Client: The target is a DUF5655 domain-containing protein from Candidatus Aminicenantes bacterium: MNRDKWRKILEDCFEKIRLIERCQQETREGFAQFCEFIAEPAFETLEEALKDYGLKIWCKREGTNHLKFEISFPRSKEVQFSYGIYLPPNSIQLKLKLIIRGRQEKNLPFKEWTEPFMPEVSPENILGISKEELMEDILRRYRDFMIEVLTSSE

The starting minibinder is: MTLTELLEQLVERRAKTIDAMMSNYEAMLEDPDVSPATAAKYKARIAERERSYAELVEMFDRVS

A model of the two together, with the target as the first chain:
């Protein structure tokens, strides 16, 4: 028998690589499920509710790893506020990012910042987020943005 | 923490994800705005993830 230590190292290396790649695939599938069954239903409910306030809403998937909820300026087609949920490349768990963009006026560039998406929820529990919890987070972020815009002294 | 220990945790966390999805499925059944077809589709996704979890466990056993 001629089983060398280096052959065990090689076998172990590629078995671990395969496991990591399978976790990455499963994570991408998990993000798609989050979008379909949690985020998009939440966006649809908010879109219907916000129509009564003269706001246009856009829900966009950008590729397979980015989902956006965008709110217009009143009676306009121009986007004022964007709530983006992002799965970083090569993720092995649902450690999502939140990308928020906003501007005070149509002719201004967006200000953008990135932070953890719902950091109080561990990655393994992301698919347990309710539609209502997500709607509340979006509305809270929009409210805080609009308060800042409307109370800015400059 | 070793790579093997990290991989073990990642695989074990998938069981918790399945539990979280089952909780959402049960909430869907009580929600009048969720159609039976949508709930059934979500249940099928849980079953797919259960099979994936079994595969991940088997793969981890080979590297442990």
């Amino acid at each position: 028998m001629n089983r060398d230590k280096w052959r065990k190292i090689l076998e172990d290396c590629f078995e671990k690589i395969r496991l990591i790649e399978r976790c990455q695939q499963e994570t991408r599938e998990g993000f798609a499920q989050f979008c379909e069954f949690i985020a998009e239903p939440a966006f649809e409910t908010l879109e219907e509710a916000l129509k009564d306030y003269g706001l246009k809403i856009w829900c966009k998937r950008e590729g397979t790893n980015h989902l956006k909820f965008e709110i217009s300026f009143p009676r306009s087609k121009e986007v004022q506020f964007s709530y983006g949920i992002y799965l970083p490349p090569n993720s092995i768990q649902l450690k999502l990012k939140l990308i928020i963009r906003g501007r005070q006026e149509k002719n201004l560039p967006f200000k953008e910042w990135t932070e953890p998406f719902m950091p109080e929820v561990s990655p393994e529990n992301i698919l347990g987020i309710s539609k209502e919890e997500l709607m509340e987070d979006i509305l809270r972020r929009y409210r805080d943005f609009m308060i800042e815009v409307l109370t800015s002294s400059e | 923490m070793t790579l093997t220990e990290l991989l073990e945790q990642l695989v074990e966390r998938r069981a918790k994800t399945i539990d979280a999805m089952m909780s959402n499925y049960e909430a869907m059944l009580e929600d009048p705005d969720v159609s039976p077809a949508t709930a059934a589709k979500y249940k099928a996704r849980i079953a797919e993830r259960e099979r994936s979890y079994a595969e991940l466990v088997e793969m981890f056993d080979r590297v442990s």

Consultant: Every structure and change in binding here is predicted rather than measured.

Client: Take binder edits L10→Y and A20→P. L10 rests against target I92 and Q93, while A20 grazes the target around L127. This candidate and the starting sequence should bind about equally: true or false?

Consultant: False; predicted binding is far worse. Y10 finds no stable contact and the binder shifts. Proline probably distorts the first helix, though tyrosine may also fit poorly.

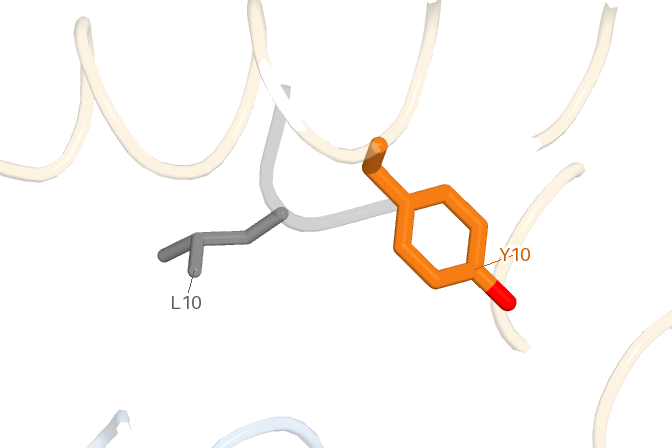
L10→Y, with the old binder overlaid on the new pose: old side chains are gray, new ones orange and target residues blue, though none is close enough to appear here. Only one of the repeated predictions is pictured each time, with dashes for its possible hydrogen bonds; the text goes by what most predictions agree on, which may be fewer bonds.

Client: Binder M21 touches target L127, and R49 pairs with target E26 and hydrogen-bonds to Q33. Does M21→R with R49→K lose predicted affinity?

Consultant: Yes, a great deal. The binder cannot be placed reliably, so contacts offer no explanation. A charge beside the target's leucine may be unwelcome.

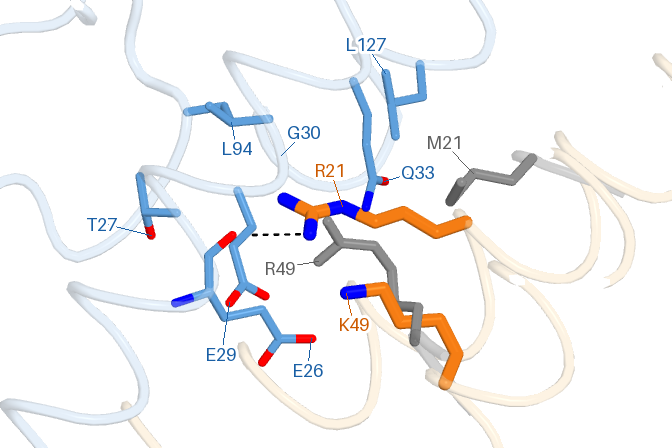
R49→K and M21→R, with target E26, Q33 and L127.

Client: Do T4→I, K41→M, R49→Y and E55→M do anything to binding? The old residues make polar links to target K16, E36, E26 and R22, respectively.

Consultant: Yes, they weaken it sharply in the prediction, leaving the pose uncertain. Removing three salt bridges together is a plausible cause.

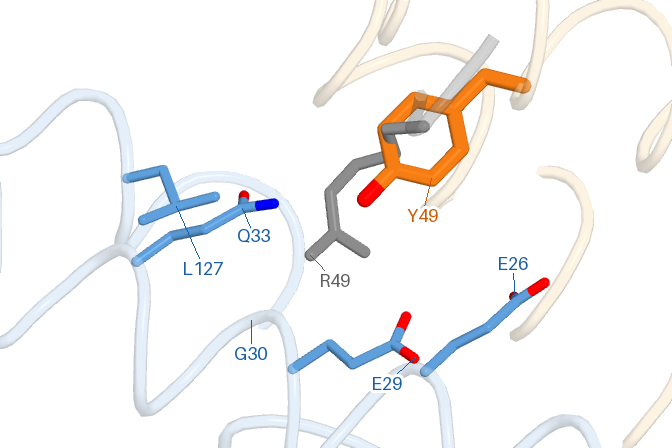
R49→Y, with target E26, E29 and Q33.

Client: Binder R45 lies against target Q33 and F37, and M59 against R18, L19 and R22. Would R45→V with M59→V leave binding about equal?

Consultant: No, it is modelled as far worse. V45 keeps both neighbours, but V59 loses its own. Valine may be too short there, and it favors helices less.

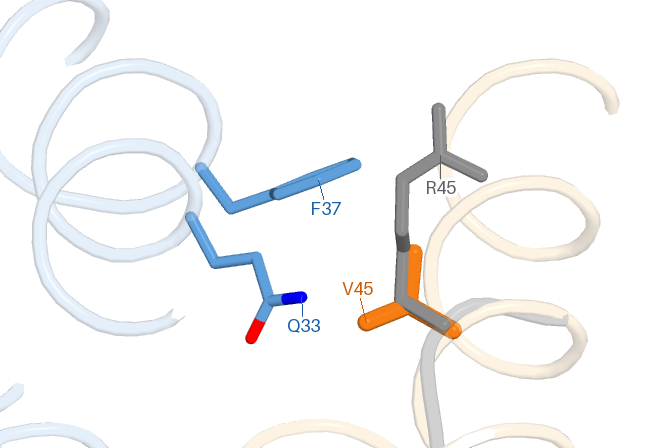
R45→V, with target Q33 and F37.

Client: Does R45→A with F60→Y cost affinity? R45 meets target Q33 and F37, and F60 meets L19.

Consultant: No, predicted affinity is preserved. A45 still touches F37 and Y60 still touches L19, suggesting neither original side chain is essential. The parent sequence stays.

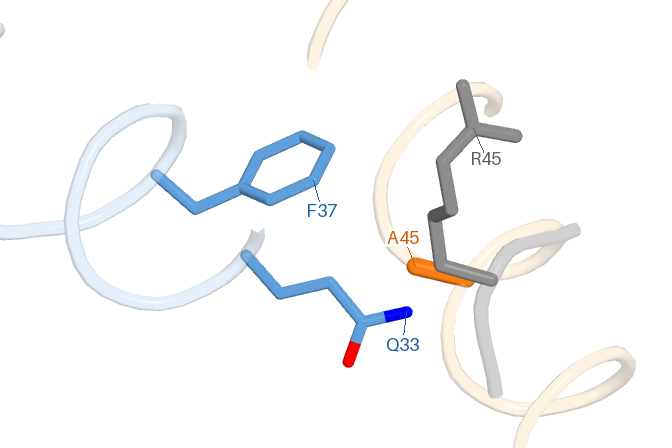
R45→A, with target Q33 and F37.

Client: Do R13→V and R14→N change anything? R13 hydrogen-bonds to target Q93 and touches E124. R14 pairs with target E26 and hydrogen-bonds to T27 and the C23 and I92 backbones.

Consultant: Yes, they strengthen predicted binding, and this becomes the parent sequence. V13 makes only glancing contact. N14 sits against C23 and keeps the T27 and I92 bonds, while binder L10, V11 and I18 gain contacts. Smaller side chains may let the helix settle closer, though neither edit is isolated.

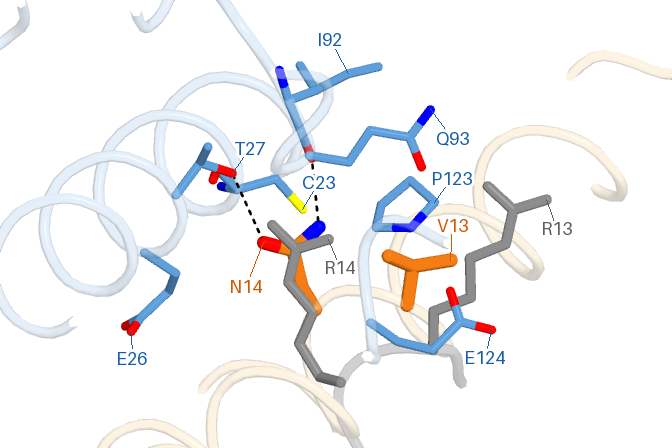
R14→N and R13→V, with target C23, E26, T27, I92 and Q93.

Client: Consider L7→A, A20→S, S52→D and V63→A. On the target, L7 touches K16, L19 and I20; A20 touches L127; S52 hydrogen-bonds to R22 and E26; and V63 touches E15 and K16. Binding should match the parent sequence: true or false?

Consultant: False; it is computed to be much weaker. The alanines give up most of that packing, and D52 puts a negative charge beside target E26. Both effects could contribute.

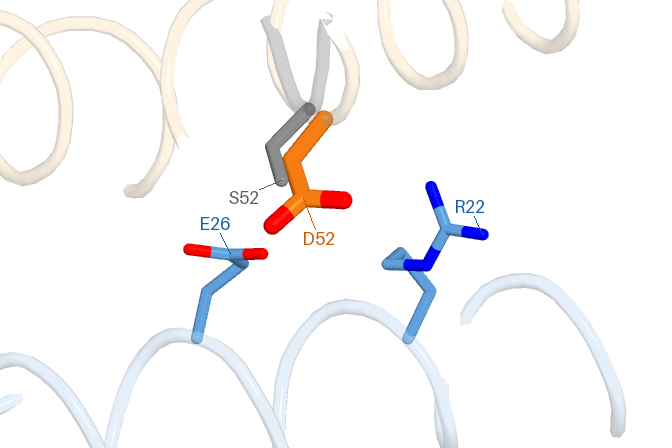
S52→D, with target R22 and E26.

Client: Is affinity lost with N14→R and I18→L? N14 contacts target C23, T27 and I92, and I18 leans on E26.

Consultant: Yes, the predicted loss is large. R14 regains its salt bridge to target E26 but not its hydrogen bonds, L18 loses contact, and the binder moves. The bridge apparently cannot make up for the altered fit.

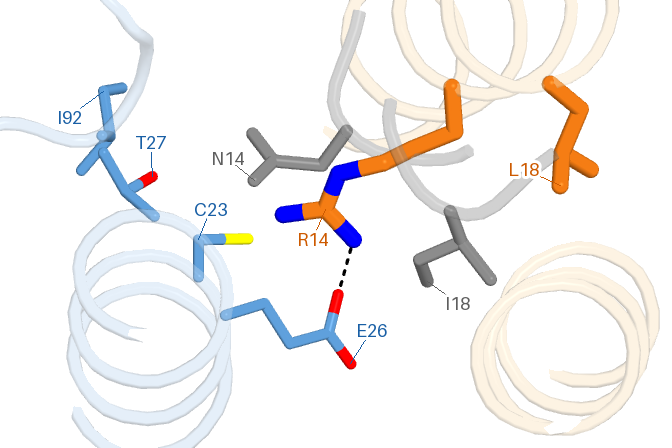
N14→R and I18→L, with target C23, E26, T27 and I92.

Client: Binder V11 touches target L19, and M28 touches F37. Do V11→I and M28→L matter?

Consultant: Yes, they greatly weaken modelled binding. Both contacts survive, although binder L7 leaves target I20 and N14 loses its bond to T27. That hardly explains so large a drop.

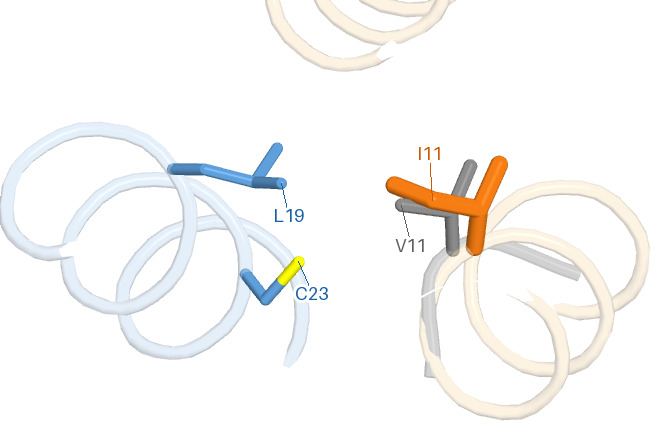
V11→I, with target L19 and C23.

Client: Binder L3 touches target K16, and F60 touches L19. With L3→P and F60→W, binding should stay about equal: true or false?

Consultant: True, as predicted, so the parent sequence stands. P3 loses contact and W60 only brushes L19, suggesting these contacts are secondary. Proline is also easier to accommodate at a helix's start.

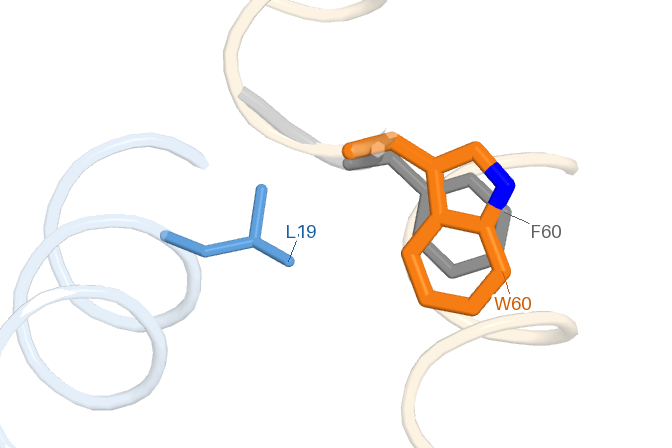
F60→W, with target L19.

Client: Does affinity fall with L10→M, M28→K, R45→K and M59→E? On the target, L10 touches C23 and I92, M28 touches F37, R45 pairs with E36, and M59 touches R18, L19 and R22.

Consultant: No, predicted affinity rises, and all four edits enter the parent sequence. Flexible M10 adds target L19 and I20 to its contacts, and K28 retains F37. K45 pairs with target E29, E59 with R22, and binder K41 with E36. Fuller packing and matched charges probably help, but no single edit can be credited.

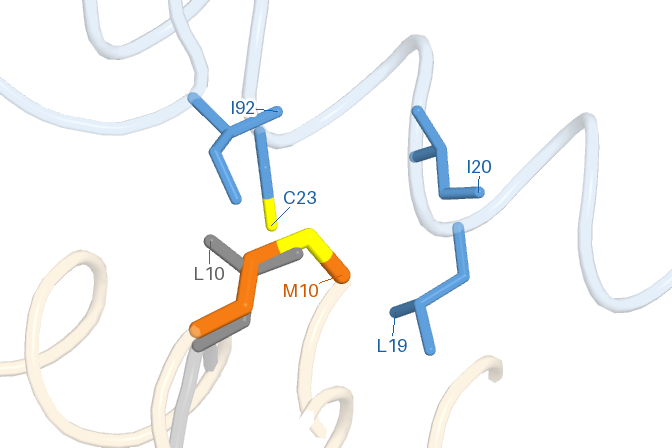
L10→M, with target L19, I20, C23 and I92.

Client: Do V13→S, N14→F, I18→H and S52→Y affect binding? On the target, V13 skims Q93, P123 and E124; N14 bonds to T27 and I92; I18 touches E26; and S52 bonds to R22 and E26.

Consultant: Yes, it is expected to weaken greatly. F14 touches C23 and E26 but cannot make asparagine's hydrogen bonds, and H18 loses contact. Y52 finds new contacts, yet binder L7 and M10 lose packing, possibly because the rings crowd the interface.

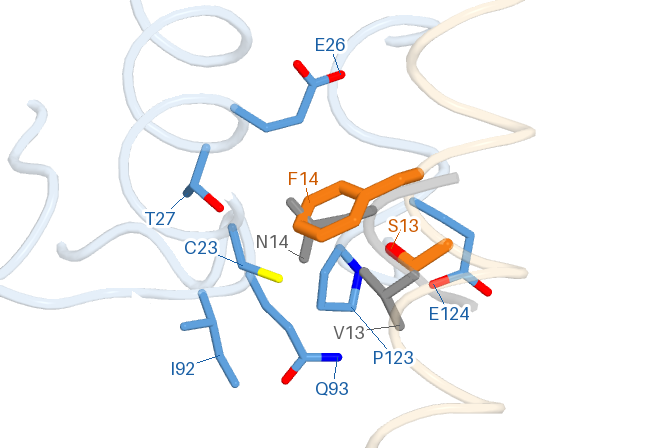
N14→F and V13→S, with target C23, E26, T27 and I92.

Client: Take binder V13→T, E26→R, L56→I and E59→M. V13 skims the target near Q93, binder E26 has no steady partner, L56 touches target R22, and E59 pairs with it. Is binding about equal?

Consultant: Yes, the prediction is level, and nothing is carried forward. I56 adds target C23, while M59 trades the salt bridge for contact with L19. Position 59 seems to accept either kind of interaction.

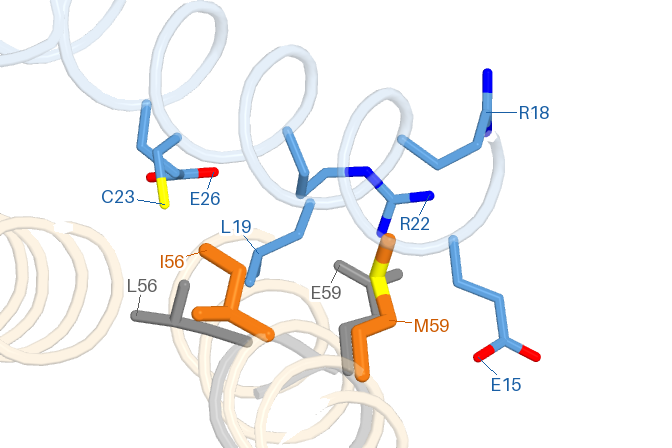
E59→M and L56→I, with target R18, L19, R22 and C23.

Client: Does L3→D with L56→I sacrifice affinity? L3 touches target K16, and L56 touches R22.

Consultant: No, computed affinity holds, and the parent sequence remains. D3 pairs with K16, and I56 adds L19 and C23. Binder N14 swaps its usual bonds for one to the target's C23 backbone, so gains and losses may cancel.

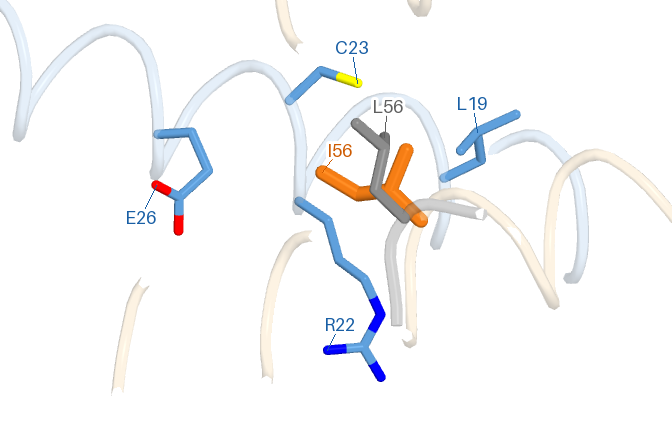
L56→I, with target L19, R22 and C23.

Client: Do N14→E and K28→L do anything? N14 bonds to target T27 and I92, and K28 rests on F37.

Consultant: Yes, they weaken predicted binding. E14 sits near target E26, L28 scarcely reaches F37, and the binder shifts. Repulsion between the glutamates is a likely contributor.

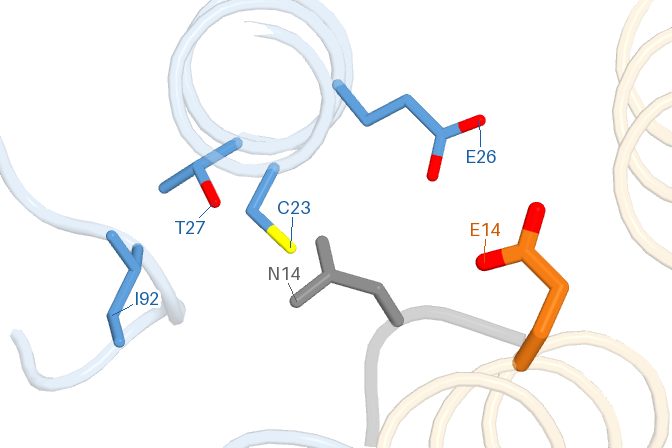
N14→E, with target C23, E26, T27 and I92.

Client: Binder K41 pairs with target E36, and L56 touches R22. With K41→Q and L56→Y, binding should be unchanged: true or false?

Consultant: False; the model has it binding worse. Y56 spreads across target L19, R22, C23 and E26, but Q41 has no partner. The lost salt bridge or tyrosine's bulk may outweigh the added contacts.

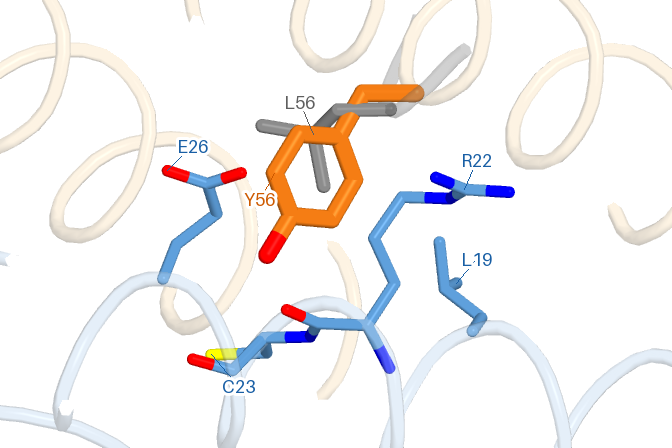
L56→Y, with target L19, R22, C23 and E26.

Client: Does L3→P with V63→M lose affinity? L3 touches target K16, and V63 touches E15 and K16.

Consultant: No, it is predicted to hold, so the parent sequence is kept. P3 loses contact while M63 adds target L19. Both ends of the binder appear to allow some variation.

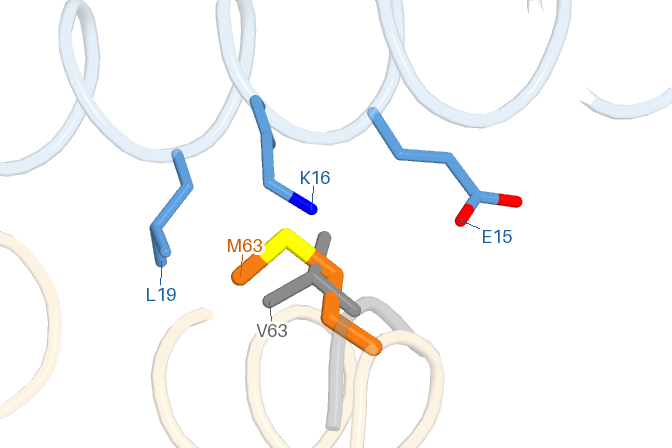
V63→M, with target E15, K16 and L19.

Client: Do L3→F, L7→R, N14→R and E55→P alter binding? On the target, L3 touches K16, L7 touches K16 and I20, N14 bonds to T27 and I92, and E55 pairs with R22.

Consultant: Yes, predicted binding drops steeply. F3 keeps K16 and R14 pairs with target E26, but R7 and P55 lose contact. Charge at a hydrophobic site and proline within the second helix are both plausible causes.

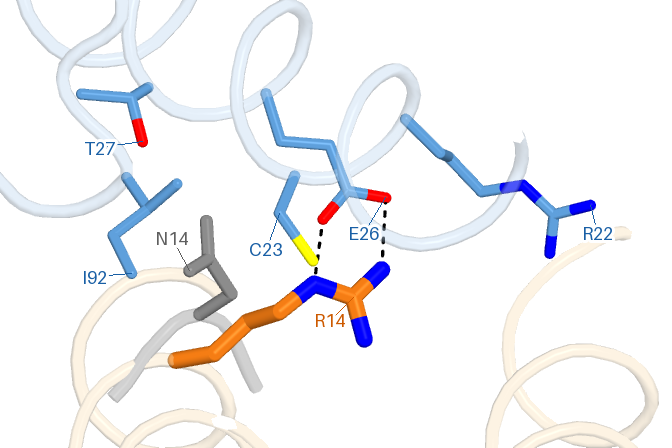
N14→R, with target C23, E26, T27 and I92.

Client: Which design is best overall?

Consultant: The one carrying L10→M, R13→V, R14→N, M28→K, R45→K and M59→E. It is predicted to bind far better than the start, with a confidently modelled interface: MTLTELLEQMVEVNAKTIDAMMSNYEAKLEDPDVSPATAAKYKAKIAERERSYAELVEEFDRVS

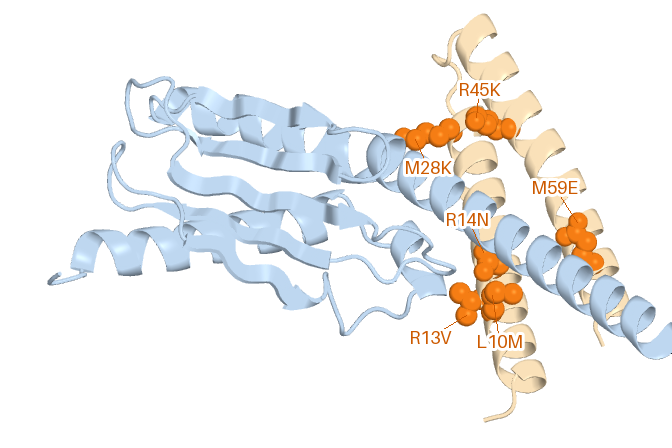
The final complex, with the target pale blue, the binder pale orange and side chains that differ from the start as orange spheres.

Client: What does this target want from a binder?

Consultant: The predictions favor hydrophobic binder residues L7, M10 and V11 over the patch formed by target L19, I20, C23 and I92. Beside them, they favor small, neutral, polar N14, within hydrogen-bonding reach of target T27 and the I92 backbone. Every candidate replacing it fares worse, though always alongside other edits. Farther along, binder M21, Y25, K28 and Y42 cover the surface around target Q33 and F37.

On the second helix, they favor complementary charge: binder K41, K45 and R49 facing target E36, E29 and E26, and E55 facing R22, with glutamate or methionine at 59. Binder positions 3 and 60 are more forgiving.

They argue against mid-helix prolines, acidic residues at binder 14 or 52 near target E26, shrinking or charging L7, and stripping away several salt bridges at once.